# Designing a minibinder against small ribosomal subunit protein bS6

The target is small ribosomal subunit protein bS6 from Alphaproteobacteria.

Target sequence: MPLYEHVLIARQDLSNAQAESLVEHFGTVLSDNGGTLVDSEYWGVKTMAYKIKKNRKGHYAMMRTDAPAPAVQEMERLMRLHDDVMRVMTIKVDAHEDGPSVQMQKRDERRERR

Starting binder sequence: GLRKELDELYEYYGVDPIPARFAVQDWLESEGINPAVLDYEISEKLRRRIKRRVKEIIKELLQ

A model of the two together, with the target as the first chain:
């Protein structure tokens, strides 16, 4: 079954918990349509860094999925309609990487223990 | 596919692929082009058009 990575950006004025709940919600949408949420990551609040979106911020999250195209299309349709979702991007991949993404590794390094 | 070629360009020039991918998606949508085309075989004319714009986007991100 095809593998995808998704990045979504949610409204800044959500809490971290609300942004993470969006990911869980869309994971459920995907599974209801025959797909599987393999893994997800919450990247935190980040500045949207290009042109007319400069100086806007949002909650960034990533989803690794294993799903038929119709399931992804339905999830994307609902994401685009959701009031709290500002942006979504889907990329088809050949394989999912095991473990945390580069974006998570950089976040965790900045958040040194003790 | 063309998506992999673009990802290699981002790496070569040292740009963050996440904002670069979103910028390219925005441009494609503004041109009426479905961003999923990056995962298909597409005409050489369209491929060259996209690559030219992506190089411009990369230059803007490096500023």
């Amino acid at each position: 079954m095809p593998l995808y990575e998704h990045v979504l950006i949610a409204r800044q004025d959500l809490s971290n918990a609300q942004a993470e709940s969006l990911v869980e919600h869309f994971g459920t949408v995907l599974s209801d349509n025959g797909g599987t949420l393999v893994d997800s990551e919450y990247w935190g609040v980040k500045t949207m860094a290009y042109k007319i979106k400069k100086n806007r911020k949002g909650h960034y999250a990533m989803m690794r999925t294993d799903a038929p195209a119709p399931a992804v299309q339905e999830m994307e349709r609902l994401m685009r309609l959701h009031d709290d979702v500002m942006r979504v991007m889907t990329i088809k991949v050949d394989a999912h990487e095991d473990g945390p993404s580069v974006q998570m590794q950089k976040r965790d390094e900045r958040r040194e223990r003790r | 596919g063309l998506r992999k070629e673009l990802d290699e360009l981002y790496e070569y020039y040292g740009v963050d692929p996440i904002p670069a991918r979103f910028a390219v998606q925005d441009w494609l949508e503004s041109e009426g082009i479905n961003p999923a085309v990056l995962d298909y075989e597409i005409s050489e004319k369209l491929r060259r058009r996209i690559k030219r714009r992506v190089k411009e986007i990369i230059k803007e991100l490096l500023q």

All structures and effects on binding described here are computed, with a model scoring each interface, and none is measured.

## Helix 1 and the target strand at Ile91

The first candidate makes the change Arg3Lys in binder helix 1, and it is predicted to bind far worse than the starting design, our initial baseline. Arg3 lies against target Ile91, whereas with lysine the model cannot place the binder reliably. Both residues are positive, so charge alone does not seem to be enough here.

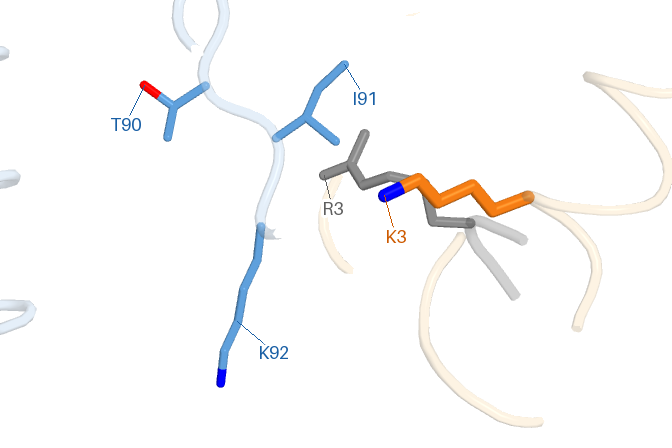
Arg3Lys beside target Thr90, Ile91 and Lys92, with the old side chain in gray, the new one in orange and target residues in blue. The close-ups each come from a single predicted structure, whose polar contacts are dashed; the text counts only contacts that most of the models share.

Arg3Tyr, at the same position, is inferior by the score. The tyrosine still rests on target Ile91, and binder Ile18 gains a contact with target Val7, so the contacts do not explain the decline.

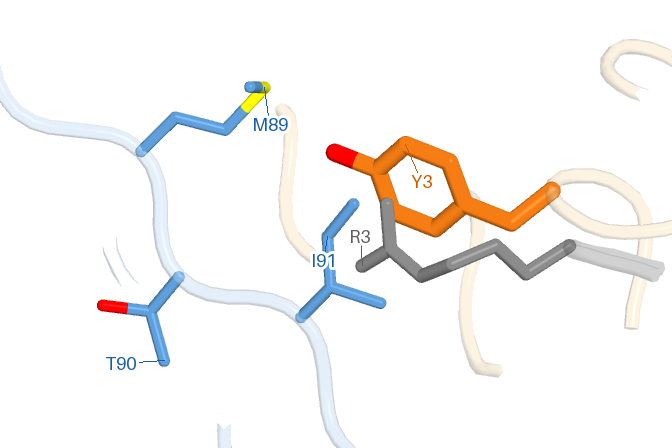
Arg3Tyr with target Met89, Thr90 and Ile91.

Combining Arg3Val with Glu29Asp in helix 2 is predicted to be damaging. The short valine no longer reaches target Ile91, and binder position 29 has no lasting target contact with either acid. Binder Glu60 stops resting on target Tyr50, although binder Ile18 and Asp39 pick up target Val7 and Lys92, respectively. Lost reach at position 3 is a plausible cause, but the two changes cannot be separated. Arg3 stays.

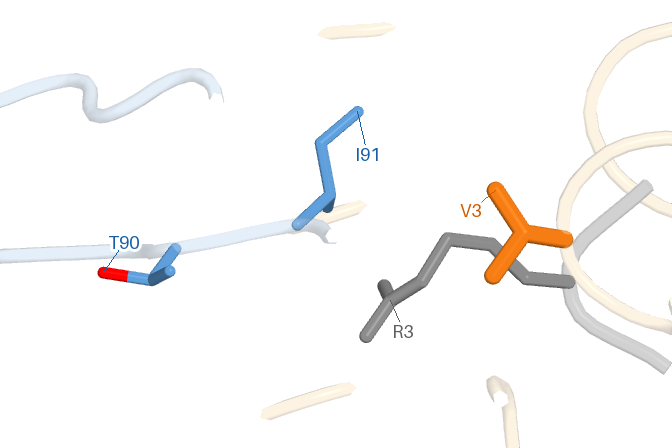
Arg3Val with target Thr90 and Ile91.

## The target's central strands and Tyr50 loop

A candidate pairing Phe22Asp in helix 2 with Leu61Phe in helix 4 is predicted to bind far worse. In the baseline, Phe22 sits on a largely hydrophobic patch of target Val7, Ile9, Arg87, Val88 and Met89, while Leu61 leans on target Tyr50. The candidate has no dependable binding arrangement. Burying a carboxylate in place of an aromatic ring is usually costly, so Phe22Asp is the natural suspect, though Leu61Phe may contribute.

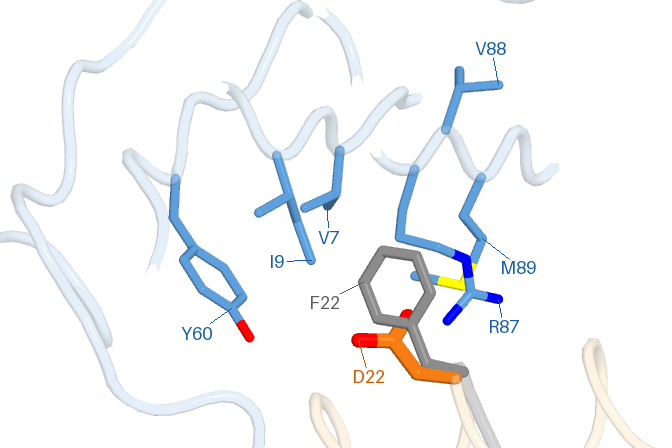
Phe22Asp, overlaid on the baseline's pose, with target Val7, Ile9, Tyr60, Arg87, Val88 and Met89.

On its own, Leu61Gln is inferior by the score. Glutamine still touches target Tyr50, but binder Ile57 and Glu60 both come off that ring, and Glu60 loses its hydrogen bond to it. The nonpolar leucine probably helps seat this end of helix 4 around the tyrosine, and it is retained.

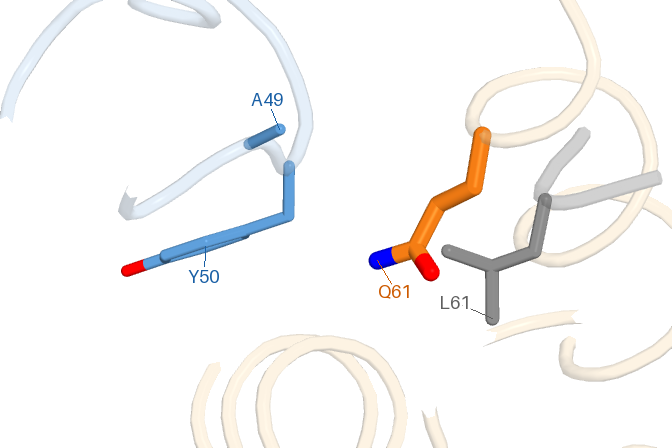
Leu61Gln next to target Ala49 and Tyr50.

Arg53Lys, also in helix 4, is predicted to be tolerated, with about the same result as the baseline. Arg53 holds its positive charge close to target Lys51, while the new lysine makes no persistent target contact. Removing the apparent repulsion brings no benefit, which suggests that it costs little. The baseline is unchanged.

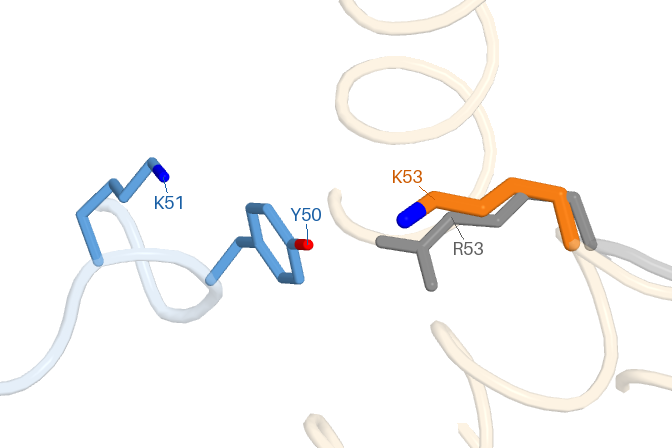
Arg53Lys near target Tyr50 and Lys51.

## Side chains around the central patch

Back in helix 1, Arg3Glu is predicted to be severely damaging. The arginine's contact with target Ile91 gives way to a complex that the model cannot settle on. Charge reversal may matter, but lysine also fares very badly. Taken together, the replacements suggest that this site prefers arginine's particular length and flat, hydrogen-bonding guanidinium group.

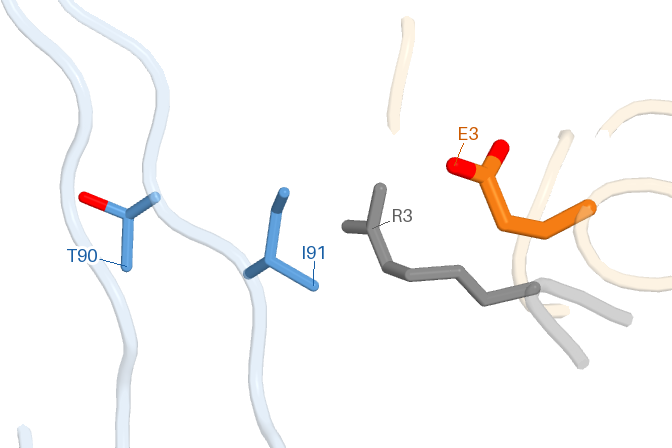
Arg3Glu with target Thr90 and Ile91.

With Pro19Asp in helix 2 and Ala36Arg in helix 3, the next candidate is predicted to bind better. Neither original residue has a stable contact with the target. Now Asp19 rests against target Ala49, Arg36 forms a salt bridge with Glu76 on a target helix, and binder Ile18 adds target Val7. A long positive side chain suits an acidic partner beyond alanine's reach, but the gain belongs to the pair. Both changes enter the baseline.

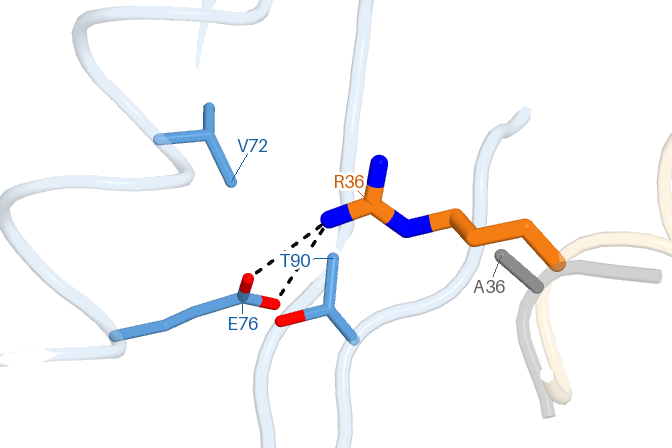
Ala36Arg with target Val72, Glu76 and Thr90.

Asp39Ala in helix 3, together with Ile57Leu in helix 4, is far inferior to this new baseline by the score. Asp39 lies against target Lys92, which alanine only grazes. Leu57 keeps the contact that isoleucine has with target Tyr50, yet target Lys51 loses both its salt bridge to binder Glu60 and its closeness to binder Arg53. Thinner packing at position 39 or a shift of helix 4 could be responsible. Neither change is kept.

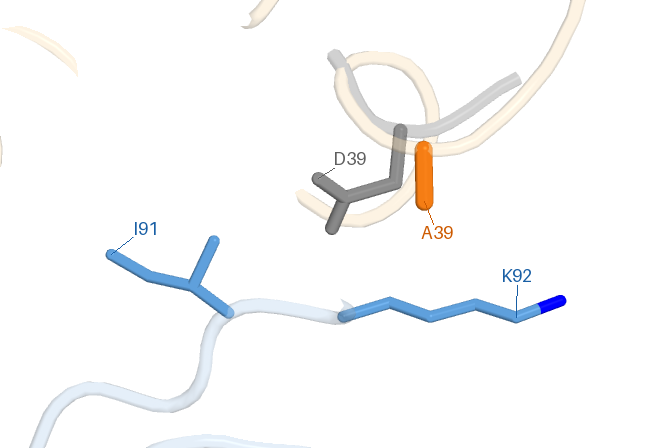
Asp39Ala beside target Ile91 and Lys92.

The single change Asp39Glu is predicted to be neutral. Glutamate keeps the negative charge and exchanges aspartate's packing on target Lys92 for glancing contacts with target Ile91 and Lys92. A longer acid appears to add nothing, and the baseline keeps aspartate.

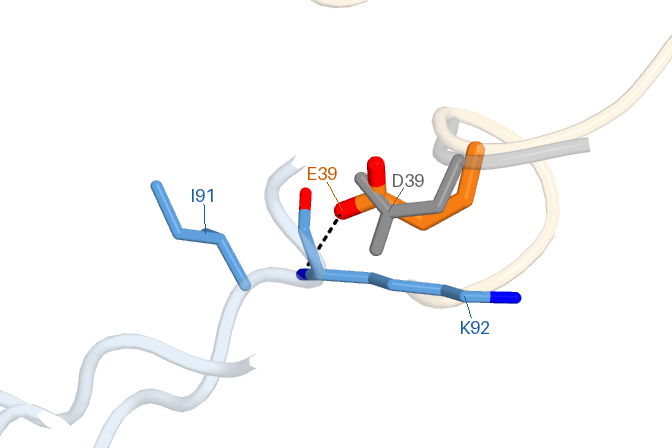
Asp39Glu beside target Ile91 and Lys92.

Arg36Glu gives a candidate that is predicted to bind worse. The salt bridge to target Glu76 disappears, and the new glutamate, which shares that residue's charge, finds no regular partner. Because only one residue changes, this supports the inference that Arg36 contributes in its own right.

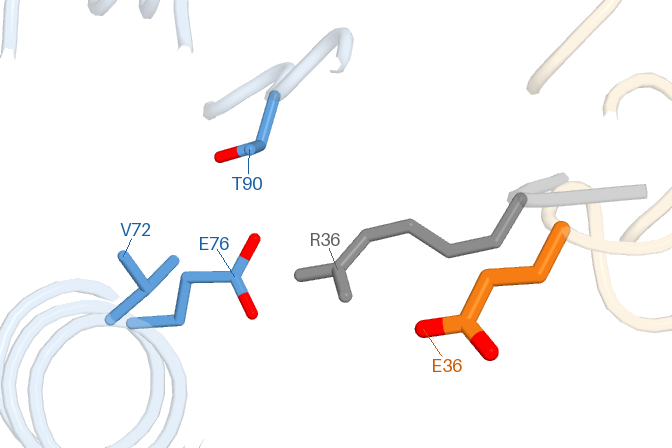
Arg36Glu with target Val72, Glu76 and Thr90.

## The aromatic residues of helix 2

The change Phe22Trp is predicted to be highly damaging. Phenylalanine fits against target Val7, Ile9 and the stretch from Arg87 to Met89, but tryptophan leaves the binder without a trustworthy placement. The larger ring system may not fit. Along with the aspartate candidate, this suggests that the patch selects for size and shape as well as hydrophobicity.

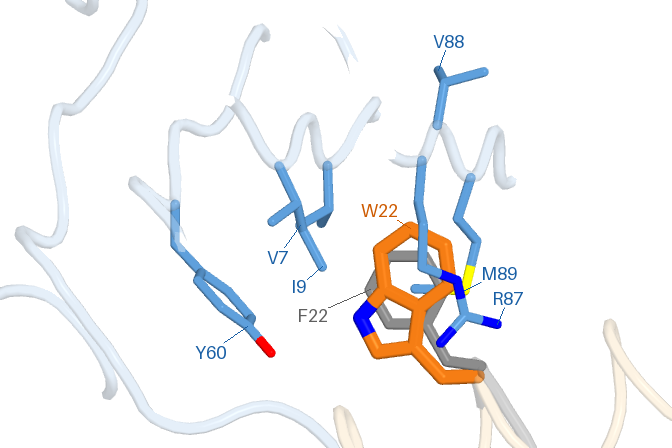
Phe22Trp among target Val7, Ile9, Tyr60, Arg87, Val88 and Met89.

Further along the helix, Trp27Tyr is superior by the score and is carried forward. Neither side chain makes a sustained contact with the target, so the contacts offer no explanation. An indirect effect on how the binder's own helices pack is possible.

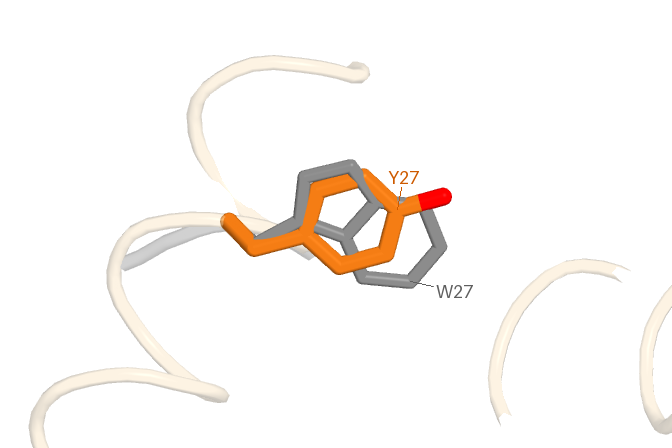
Trp27Tyr in the binder, with no target residue near enough to be drawn.

## Helix 3 and the surface around target Lys92

Tyr40Asp, in the binder loop after helix 3, is predicted to bind worse. Tyrosine only brushes target Lys92, and aspartate loses even that. Neighbouring Asp39 also gives up the hydrogen bond it makes in this baseline to the backbone of target Lys92, although binder Arg21 gains a contact with target Ile91. Tyr40 may help position its neighbour, and it stays.

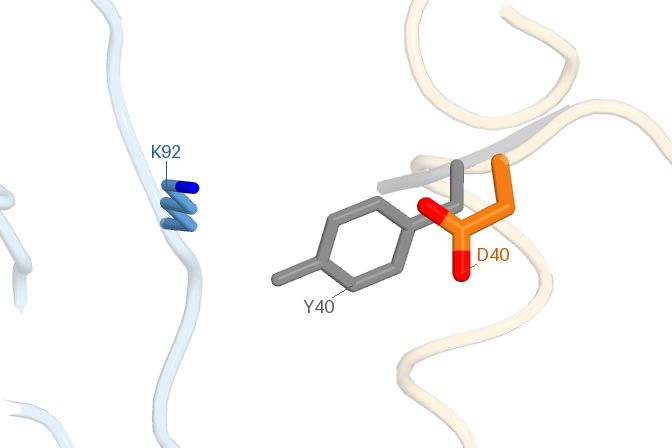
Tyr40Asp near target Lys92.

For Asp39Phe, the prediction is that the change is advantageous, and it joins the baseline. Aspartate contacts only target Lys92, whereas the phenyl ring spreads across target Tyr4, Thr90, Ile91 and Lys92. Position 39 loses its hydrogen bond to the Lys92 backbone, but binder Arg3 now makes one. Binder Asp16 also gains a hydrogen bond to target Gln103 and binder Arg21 a contact with target Ile91, while binder Ile57 leaves target Tyr50. Since alanine and glutamate only skim this strand surface, broad nonpolar coverage is the likely benefit.

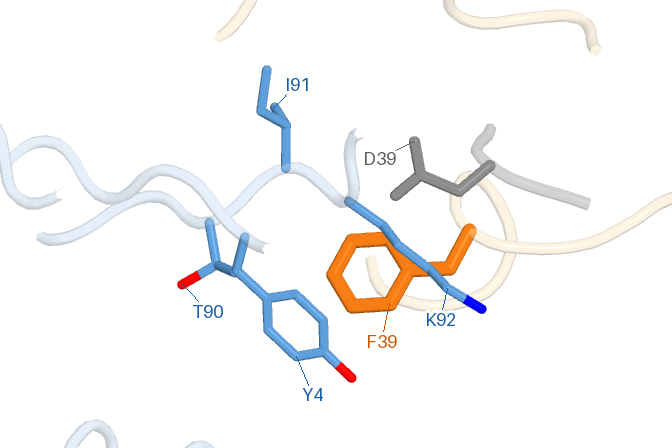
Asp39Phe with target Tyr4, Thr90, Ile91 and Lys92.

Making Asp19Ala and Arg36Met together gives a candidate that is far inferior by the score. Alanine keeps just a trace of aspartate's contact with target Ala49. Arg36 rests on target Gln73 and pairs with target Glu76, while the uncharged methionine merely brushes target Tyr4 and Lys92. The losses spread: binder Arg3 leaves target Ile91, binder Phe39 leaves target Tyr4, and binder Asp16 loses its hydrogen bond to target Gln103, though binder Ile57 regains target Tyr50. The missing salt bridge echoes Arg36Glu, but Asp19Ala may share the responsibility. Both changes are dropped.

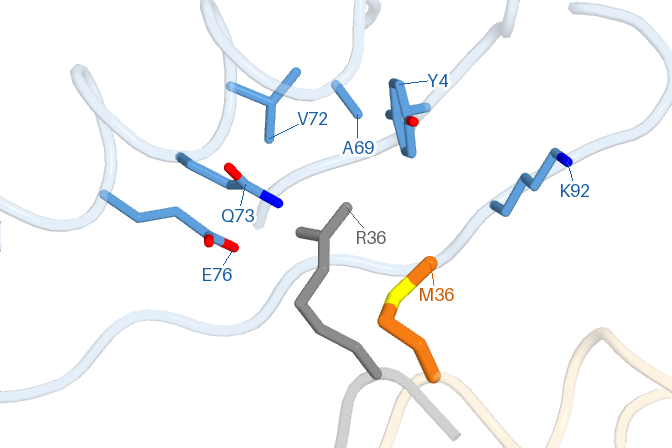
Arg36Met with target Tyr4, Ala69, Val72, Gln73, Glu76 and Lys92.

## The interface as a whole

The best design carries Pro19Asp, Trp27Tyr, Ala36Arg and Asp39Phe. It is predicted to bind far better than the starting design, and its interface is modelled with confidence.

Final binder sequence: GLRKELDELYEYYGVDPIDARFAVQDYLESEGINPRVLFYEISEKLRRRIKRRVKEIIKELLQ

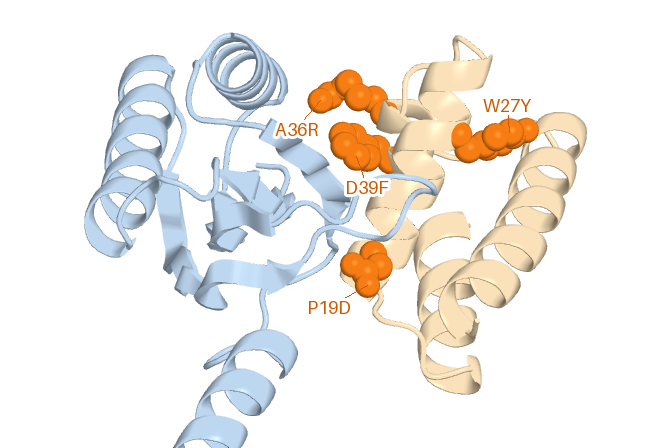
The final complex, with the target in pale blue, the binder in pale orange and the side chains that differ from the start as orange spheres.

The predictions favor a binder that covers the target's strands with well-fitted nonpolar side chains. Binder Phe22 occupies the patch around target Val7, Ile9 and Met89, with binder Ile18 alongside on target Val7, Trp43 and Tyr60. Phenylalanine at binder position 39 extends the coverage to target Tyr4 and Thr90 through Lys92.

Around that center, they favor arginine at binder position 3, against target Ile91 and the Lys92 backbone, and arginine at binder position 36, opposite target Glu76. Binder Leu61 and Glu60 hold target Tyr50. Tyrosine is preferred at binder positions 27 and 40 despite little or no direct contact, while the support for binder Asp19 comes only from paired changes.

The predictions argue against replacing binder Arg3, even with lysine, enlarging Phe22, putting glutamine at position 61, or placing an acid at position 36 or 40. With less certainty, because other changes accompany them, they also disfavor aspartate at binder position 22, methionine at 36 and alanine at 39.